Mutating an antibody Fv against a Kribbella acetyltransferase

The target is a putative GNAT family acetyltransferase from Kribbella, possibly a single domain of it: MDNDDVTVADAPEHHRYEARDASGALMGIATYRRTSDHITFLHTETMPEFQGRGVAGKVARQSLEDARAAGIKVRPACPYYIQYFEKHPEYADLLEGVAS

The starting Fv, with heavy and light chains each numbered sequentially: VH: EVQLQESGPSLVKPSQTLSLTCSVTGDLEAIPRLSWIRKFPGNKLEYMGYIRLSGGTGYHPSLKSRISITRDTSKNQYYLQLNSVTTEDTATYYCARDDLDYWGQGTSVTVSS VL: DIVLTQSPATLSVTPGDSVSLSCRASQSVRDFLHWYQQKSHESPRLLIKYADELESGIPSRFSGSGSGTDFTLSINSVETEDFGMYFCQQSKTDIATFGGGTKLEIK

Here is the predicted structure of the unmutated complex.
Amino acid sequence: MDNDDVTVADAPEHHRYEARDASGALMGIATYRRTSDHITFLHTETMPEFQGRGVAGKVARQSLEDARAAGIKVRPACPYYIQYFEKHPEYADLLEGVAS
Amino acid sequence: EVQLQESGPSLVKPSQTLSLTCSVTGDLEAIPRLSWIRKFPGNKLEYMGYIRLSGGTGYHPSLKSRISITRDTSKNQYYLQLNSVTTEDTATYYCARDDLDYWGQGTSVTVSS
Amino acid sequence: DIVLTQSPATLSVTPGDSVSLSCRASQSVRDFLHWYQQKSHESPRLLIKYADELESGIPSRFSGSGSGTDFTLSINSVETEDFGMYFCQQSKTDIATFGGGTKLEIK
Repeated sequence: MDNDDVTVADAPEHHRYEARDASGALMGIATYRRTSDHITFLHTETMPEFQGRGVAGKVARQSLEDARAAGIKVRPACPYYIQYFEKHPEYADLLEGVAS
Repeated sequence: EVQLQESGPSLVKPSQTLSLTCSVTGDLEAIPRLSWIRKFPGNKLEYMGYIRLSGGTGYHPSLKSRISITRDTSKNQYYLQLNSVTTEDTATYYCARDDLDYWGQGTSVTVSS
Repeated sequence: DIVLTQSPATLSVTPGDSVSLSCRASQSVRDFLHWYQQKSHESPRLLIKYADELESGIPSRFSGSGSGTDFTLSINSVETEDFGMYFCQQSKTDIATFGGGTKLEIK
């Protein structure tokens, strides 16, 4: 299986982003708290059988692209997202409290 | 709709292992974290630890040497094991989901000889 | 370890009074501070999440404020069903901590 088998989608009923494989198996999540003008990412995890396949990075990328499209600022409260912003300065304009 | 219910012995002797079960109605994928909390006589709450959807655990530092939190996804159950109990472990034990927004009814445990 | 100190330990009031309960954190918890009510023989009930967000189904006489280290739970016009224990809880760290509680009792 390769990266084409990973689908990332928002699951608002569970307050999280989800990554799933072609069979629908849950590969990883990023939980969040959302208000009308910002989204706070609280926790990120990848299921053990899917470790090492870049799942968390795919979830982070999709969620930040969605936030940009919606005009919503981001509060990274979990270690993965904090580090993701450090490694990906192209998203720095999304940080809450940062003028762009 | 997710519901949580704790079960286990109400009396345990000192030095024994306390084993409790949290039974879940509903889909476990909907619970990214399951926590165990206890309330001592005198109304003090202590967060004991958690197990995440991925199976990762974290434990209160004072309990690390004797606590274990596990689950069986085929039975929709989570487990708390606390080894080498003393009378100071007498408490009401709760399981709670996610950000502690929903708690089970609690189960009272007395540690006494 | 983040210590939460609640004051007062006991608050005696008459129904209809308005009250404020304090929670102080030993270090900043940002807005990751939550308030719970626990009545006798019941499980804790979430009232306020993230310092000031009223949980669904909680009466509007409850409100929360504060950030960082100093937090307040306010009850405007206490009703007889409000008597019981109140706890603050921080979620900034993986291992949460609770305050020691405030007992709200009838005068």

All structures and binding changes here are predicted by a computational model, not observed in experiments.

The first step is heavy L53M, in CDR-H2. The leucine rests against target M47 and makes a backbone hydrogen bond to target E45. Predicted binding goes down relative to the parent sequence, the best design so far. Methionine spreads over target G28, I29, E45 and M47, and heavy R52 gains a salt bridge to E45, but the backbone bond disappears, along with hydrogen bonds from heavy E29 to target R16 and heavy R52 to target H43. The longer side chain probably shifts the loops out of register, and leucine stays.

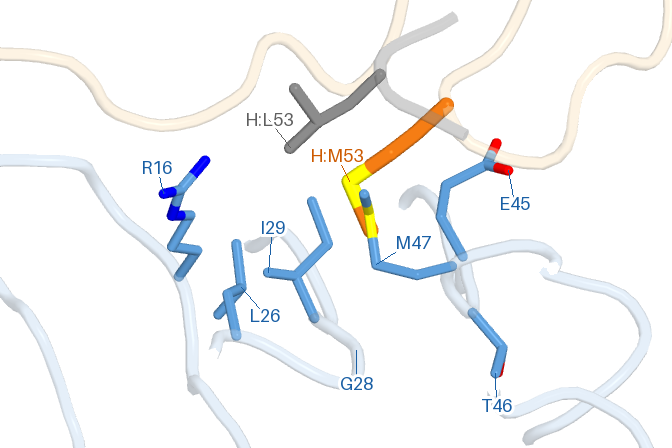
Heavy L53M near target I29, E45 and M47, with the old side chain gray, the new one orange and target residues blue. The close-ups each come from a single predicted structure, whose polar contacts are dashed; a bond that most other predictions lack is treated as absent in the text.

Light Y50H replaces a CDR-L2 tyrosine that lies against target R33. The variant's predicted affinity is greatly decreased, and the model cannot place it reliably. A tyrosine ring is a good partner for arginine's flat, charged tip, and the smaller histidine may be a poor substitute. The parent sequence is kept.

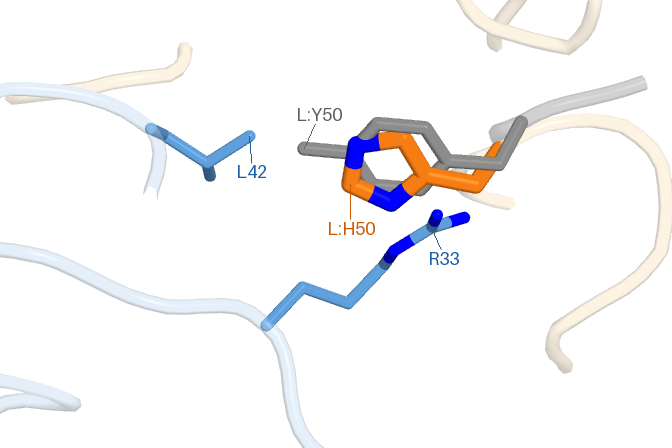
Light Y50H beside target R33 and L42.

Light F32M changes a CDR-L1 phenylalanine that only grazes target L42 and A77. Carrying it, the binder is predicted to bind less well. Methionine finds no lasting contact, which suggests that the ring's shape matters even where it touches lightly. Phenylalanine stays.

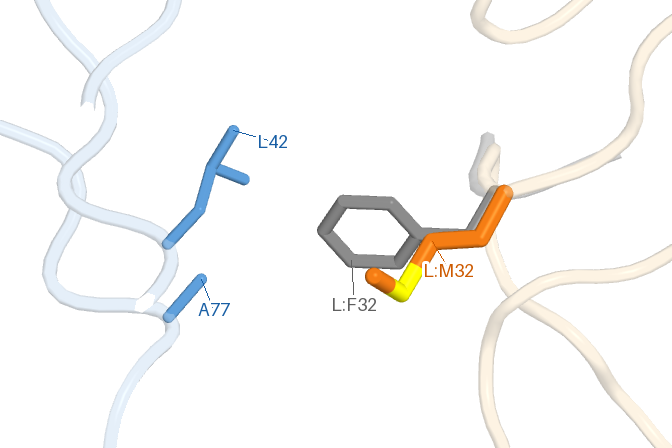
Light F32M with target L42 and A77.

Heavy P32D alters a CDR-H1 proline that sits against target T31. On this prediction, the mutation would make binding stronger. Aspartate keeps that contact, adds target I29 and forms a salt bridge with target R16. The likely benefit is a polar group that can engage the arginine, something proline lacks. This variant becomes the parent sequence.

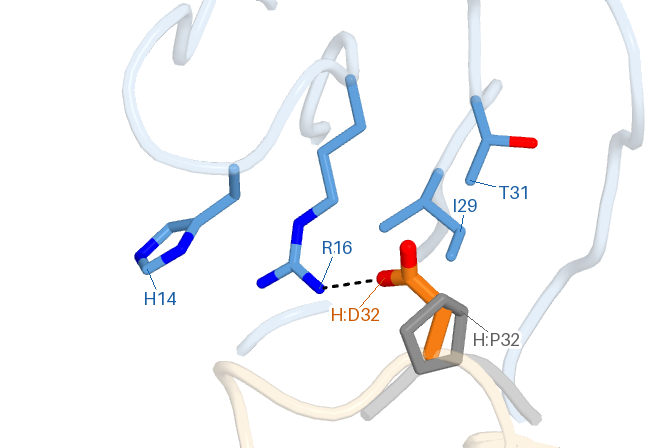
Heavy P32D among target R16, I29 and T31.

In the new parent sequence, light F32 rests on target L42, and the next step is light F32L. Computed binding falls. Leucine has no persistent contact with the target, so a greasy side chain alone seems insufficient, and the mutation is dropped.

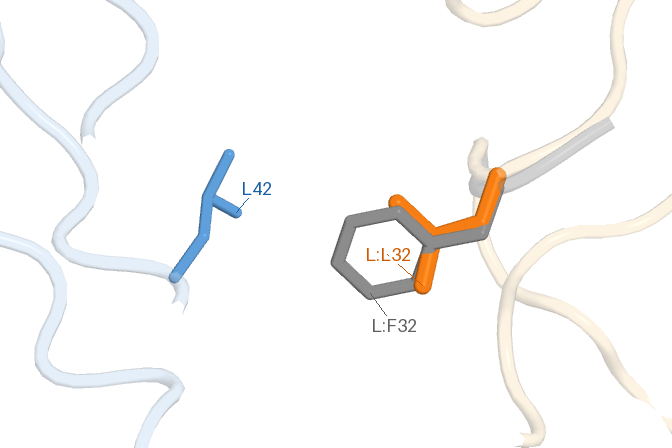
Light F32L next to target L42.

Heavy E29I replaces a CDR-H1 glutamate that forms a salt bridge with target R20, a backbone hydrogen bond to R16 and a contact with L26. Modelled affinity decreases sharply. Isoleucine merely brushes R16 and keeps none of those interactions. It cannot pair with arginine, and losing that anchor plausibly loosens the backbone bond too. Glutamate stays.

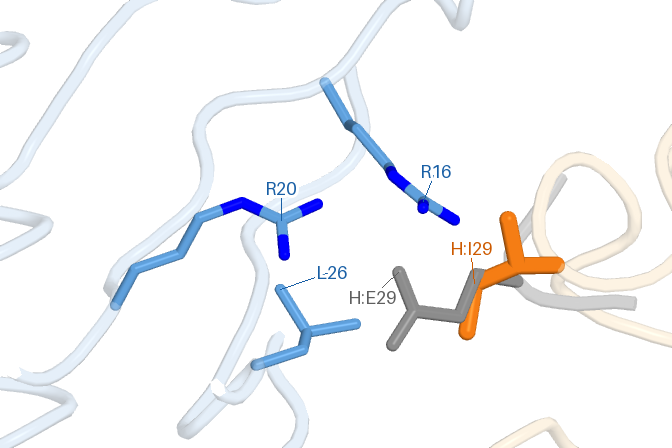
Heavy E29I with target R16, R20 and L26.

Heavy R52L changes the CDR-H2 arginine that hydrogen-bonds to target H43 and lies against both H43 and E45. With leucine, the binder is severely impaired in predicted binding, and no dependable bound structure emerges. Leucine probably lacks the reach and the hydrogen-bond donors that this polar patch calls for, and it is discarded.

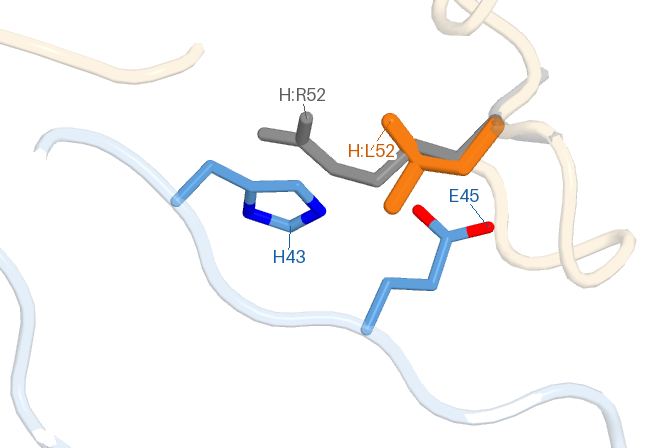
Heavy R52L beside target H43 and E45.

Heavy S54R acts further along the same loop. The serine hydrogen-bonds to target E45 through both backbone and side chain, and nestles against E45 and M47. By this prediction, binding would be much weaker. The variant's placement is too uncertain to read contacts from. Arginine near a glutamate sounds attractive, but the position may simply favor something small with a hydroxyl. Serine stays.

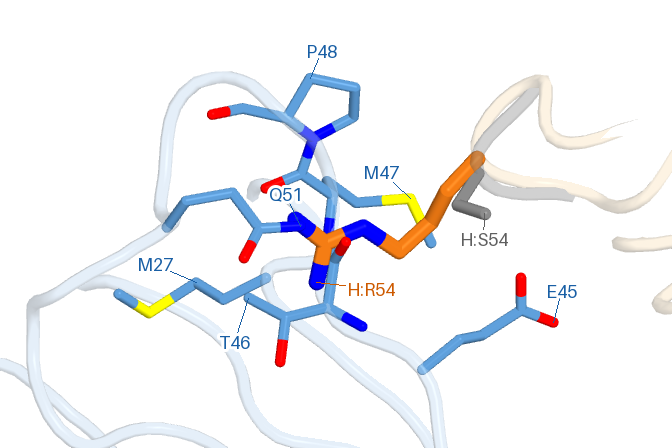
Heavy S54R laid onto the parent sequence's pose, near target E45, M47 and P48.

Light K92S changes a CDR-L3 lysine that has no regular contact with the target. Predicted binding goes up. Serine makes no such contact either, so the contacts do not explain the gain. Removing positive charge from a binder that faces several arginines might help, but that is a guess. The mutation joins heavy P32D in the parent sequence.

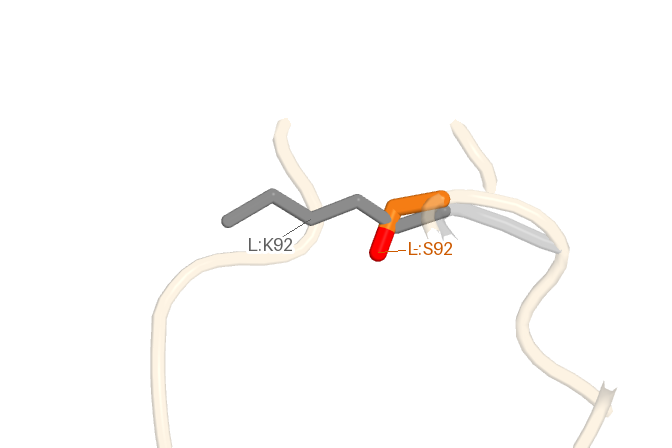
Light K92S, with no target residue close enough to be drawn.

Light F32V returns to the phenylalanine, which now touches target L42 and A77. Predicted affinity is decreased. Valine falls out of contact, the neighboring light D31 loses its salt bridge to target R75, and heavy S54 loses touch with target M47. Taken with methionine and leucine, this suggests that the aromatic ring supplies a reach and rigidity that aliphatic side chains miss. Phenylalanine is retained.

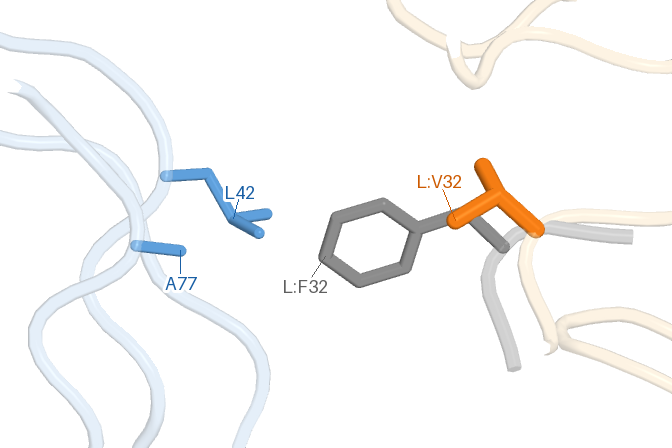
Light F32V facing target L42 and A77.

Light D31W replaces the CDR-L1 aspartate that forms salt bridges with target R33 and R75. Carrying tryptophan, the binder is expected to bind more weakly. The ring leans on R75, but the salt bridges are gone, and surface contact apparently cannot make up for charge pairing. The parent sequence stands.

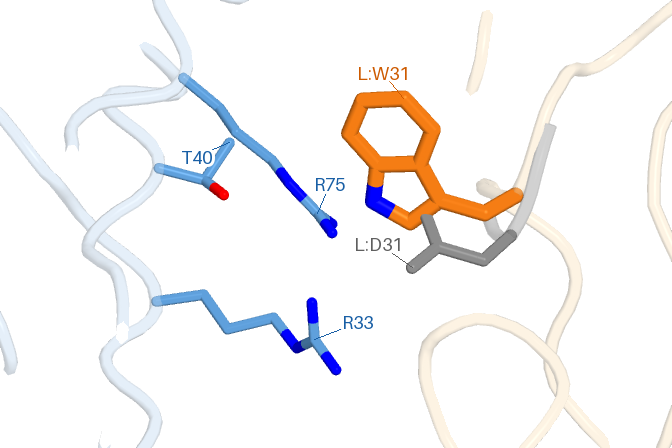
Light D31W with target R33 and R75.

Heavy A30K lengthens a CDR-H1 alanine that just skims target H14 and R16. On this prediction, binding would be about the same. Lysine settles against H14, but the contact seems to be worth little, perhaps because it lies at the rim of the interface. Alanine is kept.

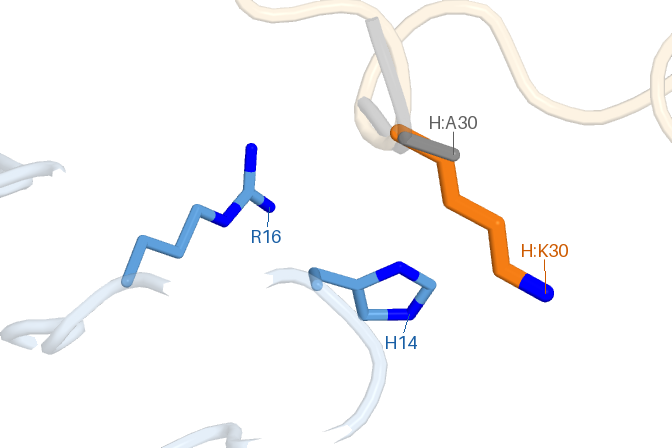
Heavy A30K near target H14 and R16.

Light R30E reverses the charge of a CDR-L1 residue that has no consistent contact with the target. Computed binding rises. Glutamate forms a salt bridge with target R75, which light D31 also engages. Replacing a like charge with an opposite one probably removes repulsion as well as adding attraction. The mutation is carried into the parent sequence.

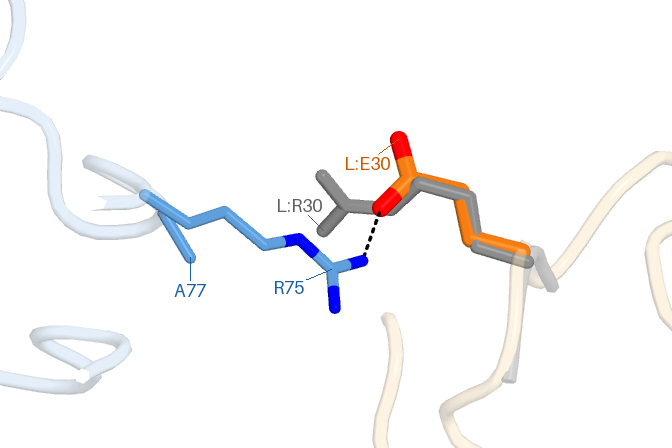
Light R30E beside target R75 and A77.

Heavy A30N revisits the alanine at the edge of target H14 and R16. Predicted affinity roughly matches that of the parent sequence. Asparagine touches H14 and hydrogen-bonds to it, but an exposed hydrogen bond may do little more than replace one to water. It is not adopted.

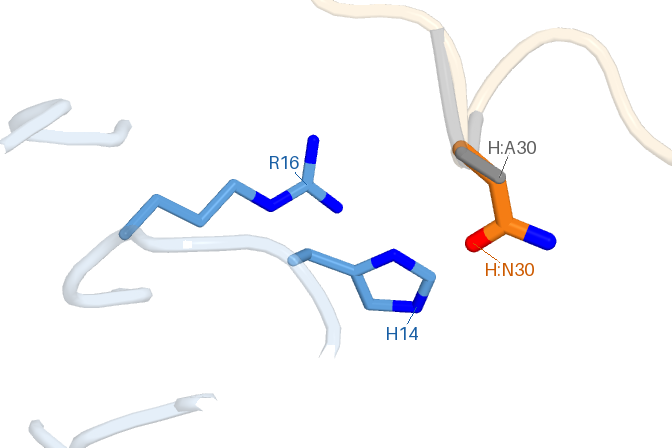
Heavy A30N with target H14 and R16.

Heavy S54I replaces the serine that hydrogen-bonds to target E45 and touches M47. With isoleucine, the binder is impaired in modelled binding. The backbone bond and close contacts survive, target P48 comes within reach, and heavy R52 gains a salt bridge to E45, yet the side-chain hydrogen bond is lost. As with arginine, added bulk seems a poor trade for serine's hydroxyl, so serine remains.

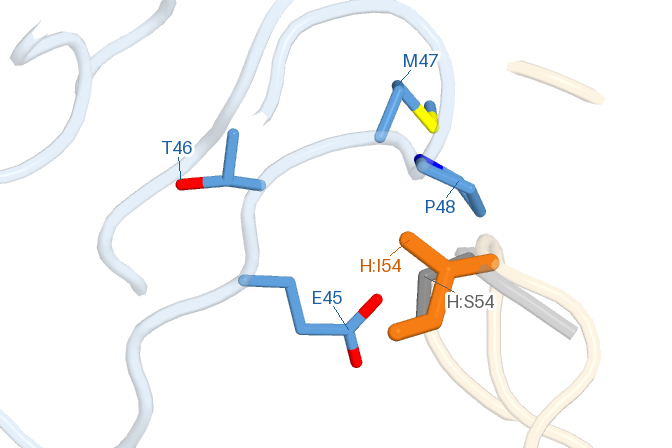
Heavy S54I against target E45, M47 and P48.

Heavy A30D puts an acid in place of the alanine that lightly touches target H14 and R16. The prediction is that binding would hardly differ. Aspartate contacts and hydrogen-bonds to H14 but forms no salt bridge with R16. Positive, neutral and negative side chains all fare alike, suggesting that this position contributes little. Alanine stays.

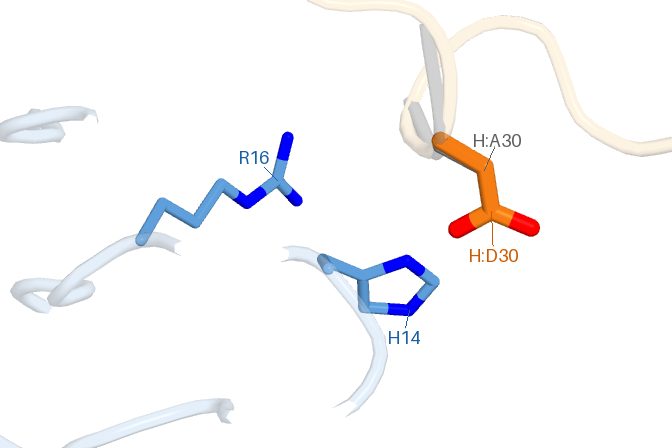
Heavy A30D next to target H14 and R16.

Heavy D32T changes the aspartate introduced earlier, which forms a salt bridge with target R16 and touches T31. Predicted binding is essentially flat. Threonine hydrogen-bonds to R16, while the T31 contact lapses, as does one between heavy L53 and target I29. A polar partner for R16 therefore seems sufficient, with or without a charge. The parent sequence keeps aspartate.

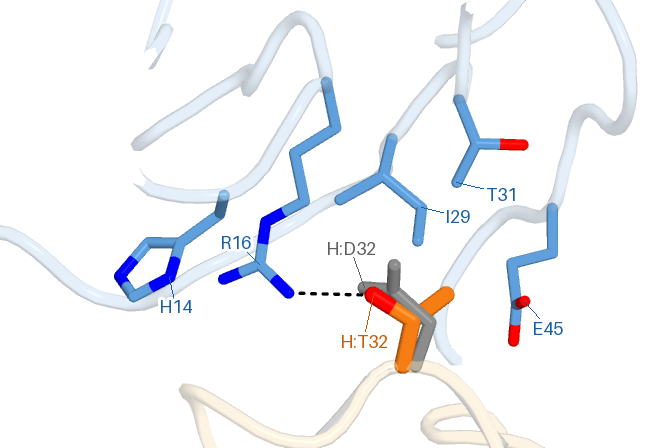
Heavy D32T near target R16, I29 and T31.

Light D31M replaces the aspartate that pairs with target R33 and R75. The variant's computed affinity is decreased. Methionine makes only glancing contact with these arginines. Together with the tryptophan result, this points to the negative charge as what matters, and aspartate is retained.

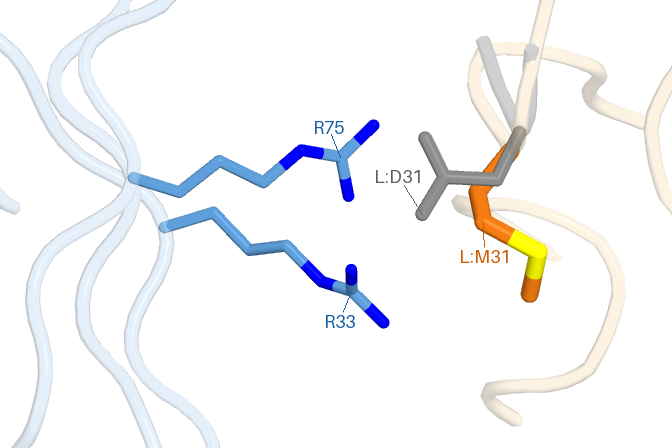
Light D31M with target R33 and R75.

The best design overall carries heavy P32D + light K92S + light R30E. It is predicted to bind far better than the starting Fv, and its interface is modelled with confidence.

Its sequence is: VH: EVQLQESGPSLVKPSQTLSLTCSVTGDLEAIDRLSWIRKFPGNKLEYMGYIRLSGGTGYHPSLKSRISITRDTSKNQYYLQLNSVTTEDTATYYCARDDLDYWGQGTSVTVSS VL: DIVLTQSPATLSVTPGDSVSLSCRASQSVEDFLHWYQQKSHESPRLLIKYADELESGIPSRFSGSGSGTDFTLSINSVETEDFGMYFCQQSSTDIATFGGGTKLEIK

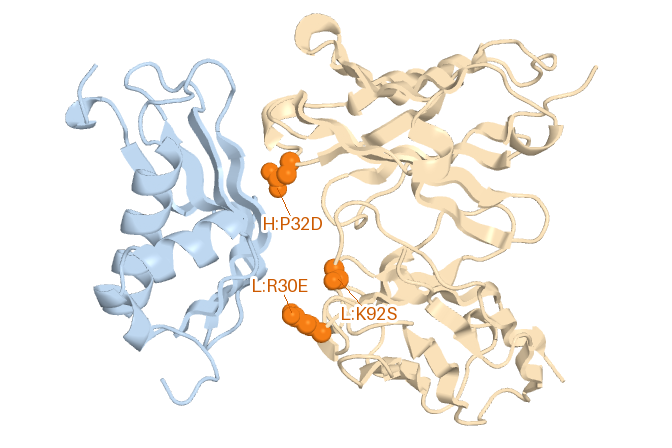
The final complex, with the target pale blue, the binder pale orange and the side chains that differ from the start as orange spheres.

The predictions favor a binder that meets this target's arginines with acidic or polar side chains. On the heavy chain, that means E29 for target R20 and R16, and aspartate or threonine at position 32 for R16. On the light chain, E30 and D31 pair with target R75, while D31 and the untested E53 pair with target R33. Aromatic rings are preferred alongside these charges, with light Y50 against target R33 and light F32 against target L42.

Around target H43, E45 and M47, the predictions favor CDR-H2 as it starts: a long hydrogen-bond donor in heavy R52, a branched hydrophobic side chain in heavy L53 and a small hydroxyl in heavy S54. Heavy position 30 tolerates varied chemistry without predicted gain, and serine is preferred to lysine at light position 92 for reasons the contacts leave open.

The changes to avoid, on these predictions, are hydrophobic replacements for heavy E29, heavy R52 or light D31, methionine at heavy 53, bulk at heavy 54, histidine at light 50 and aliphatic side chains at light 32. Keeping the existing charge pairs, hydrogen bonds and rings is favored over trading them for more surface contact.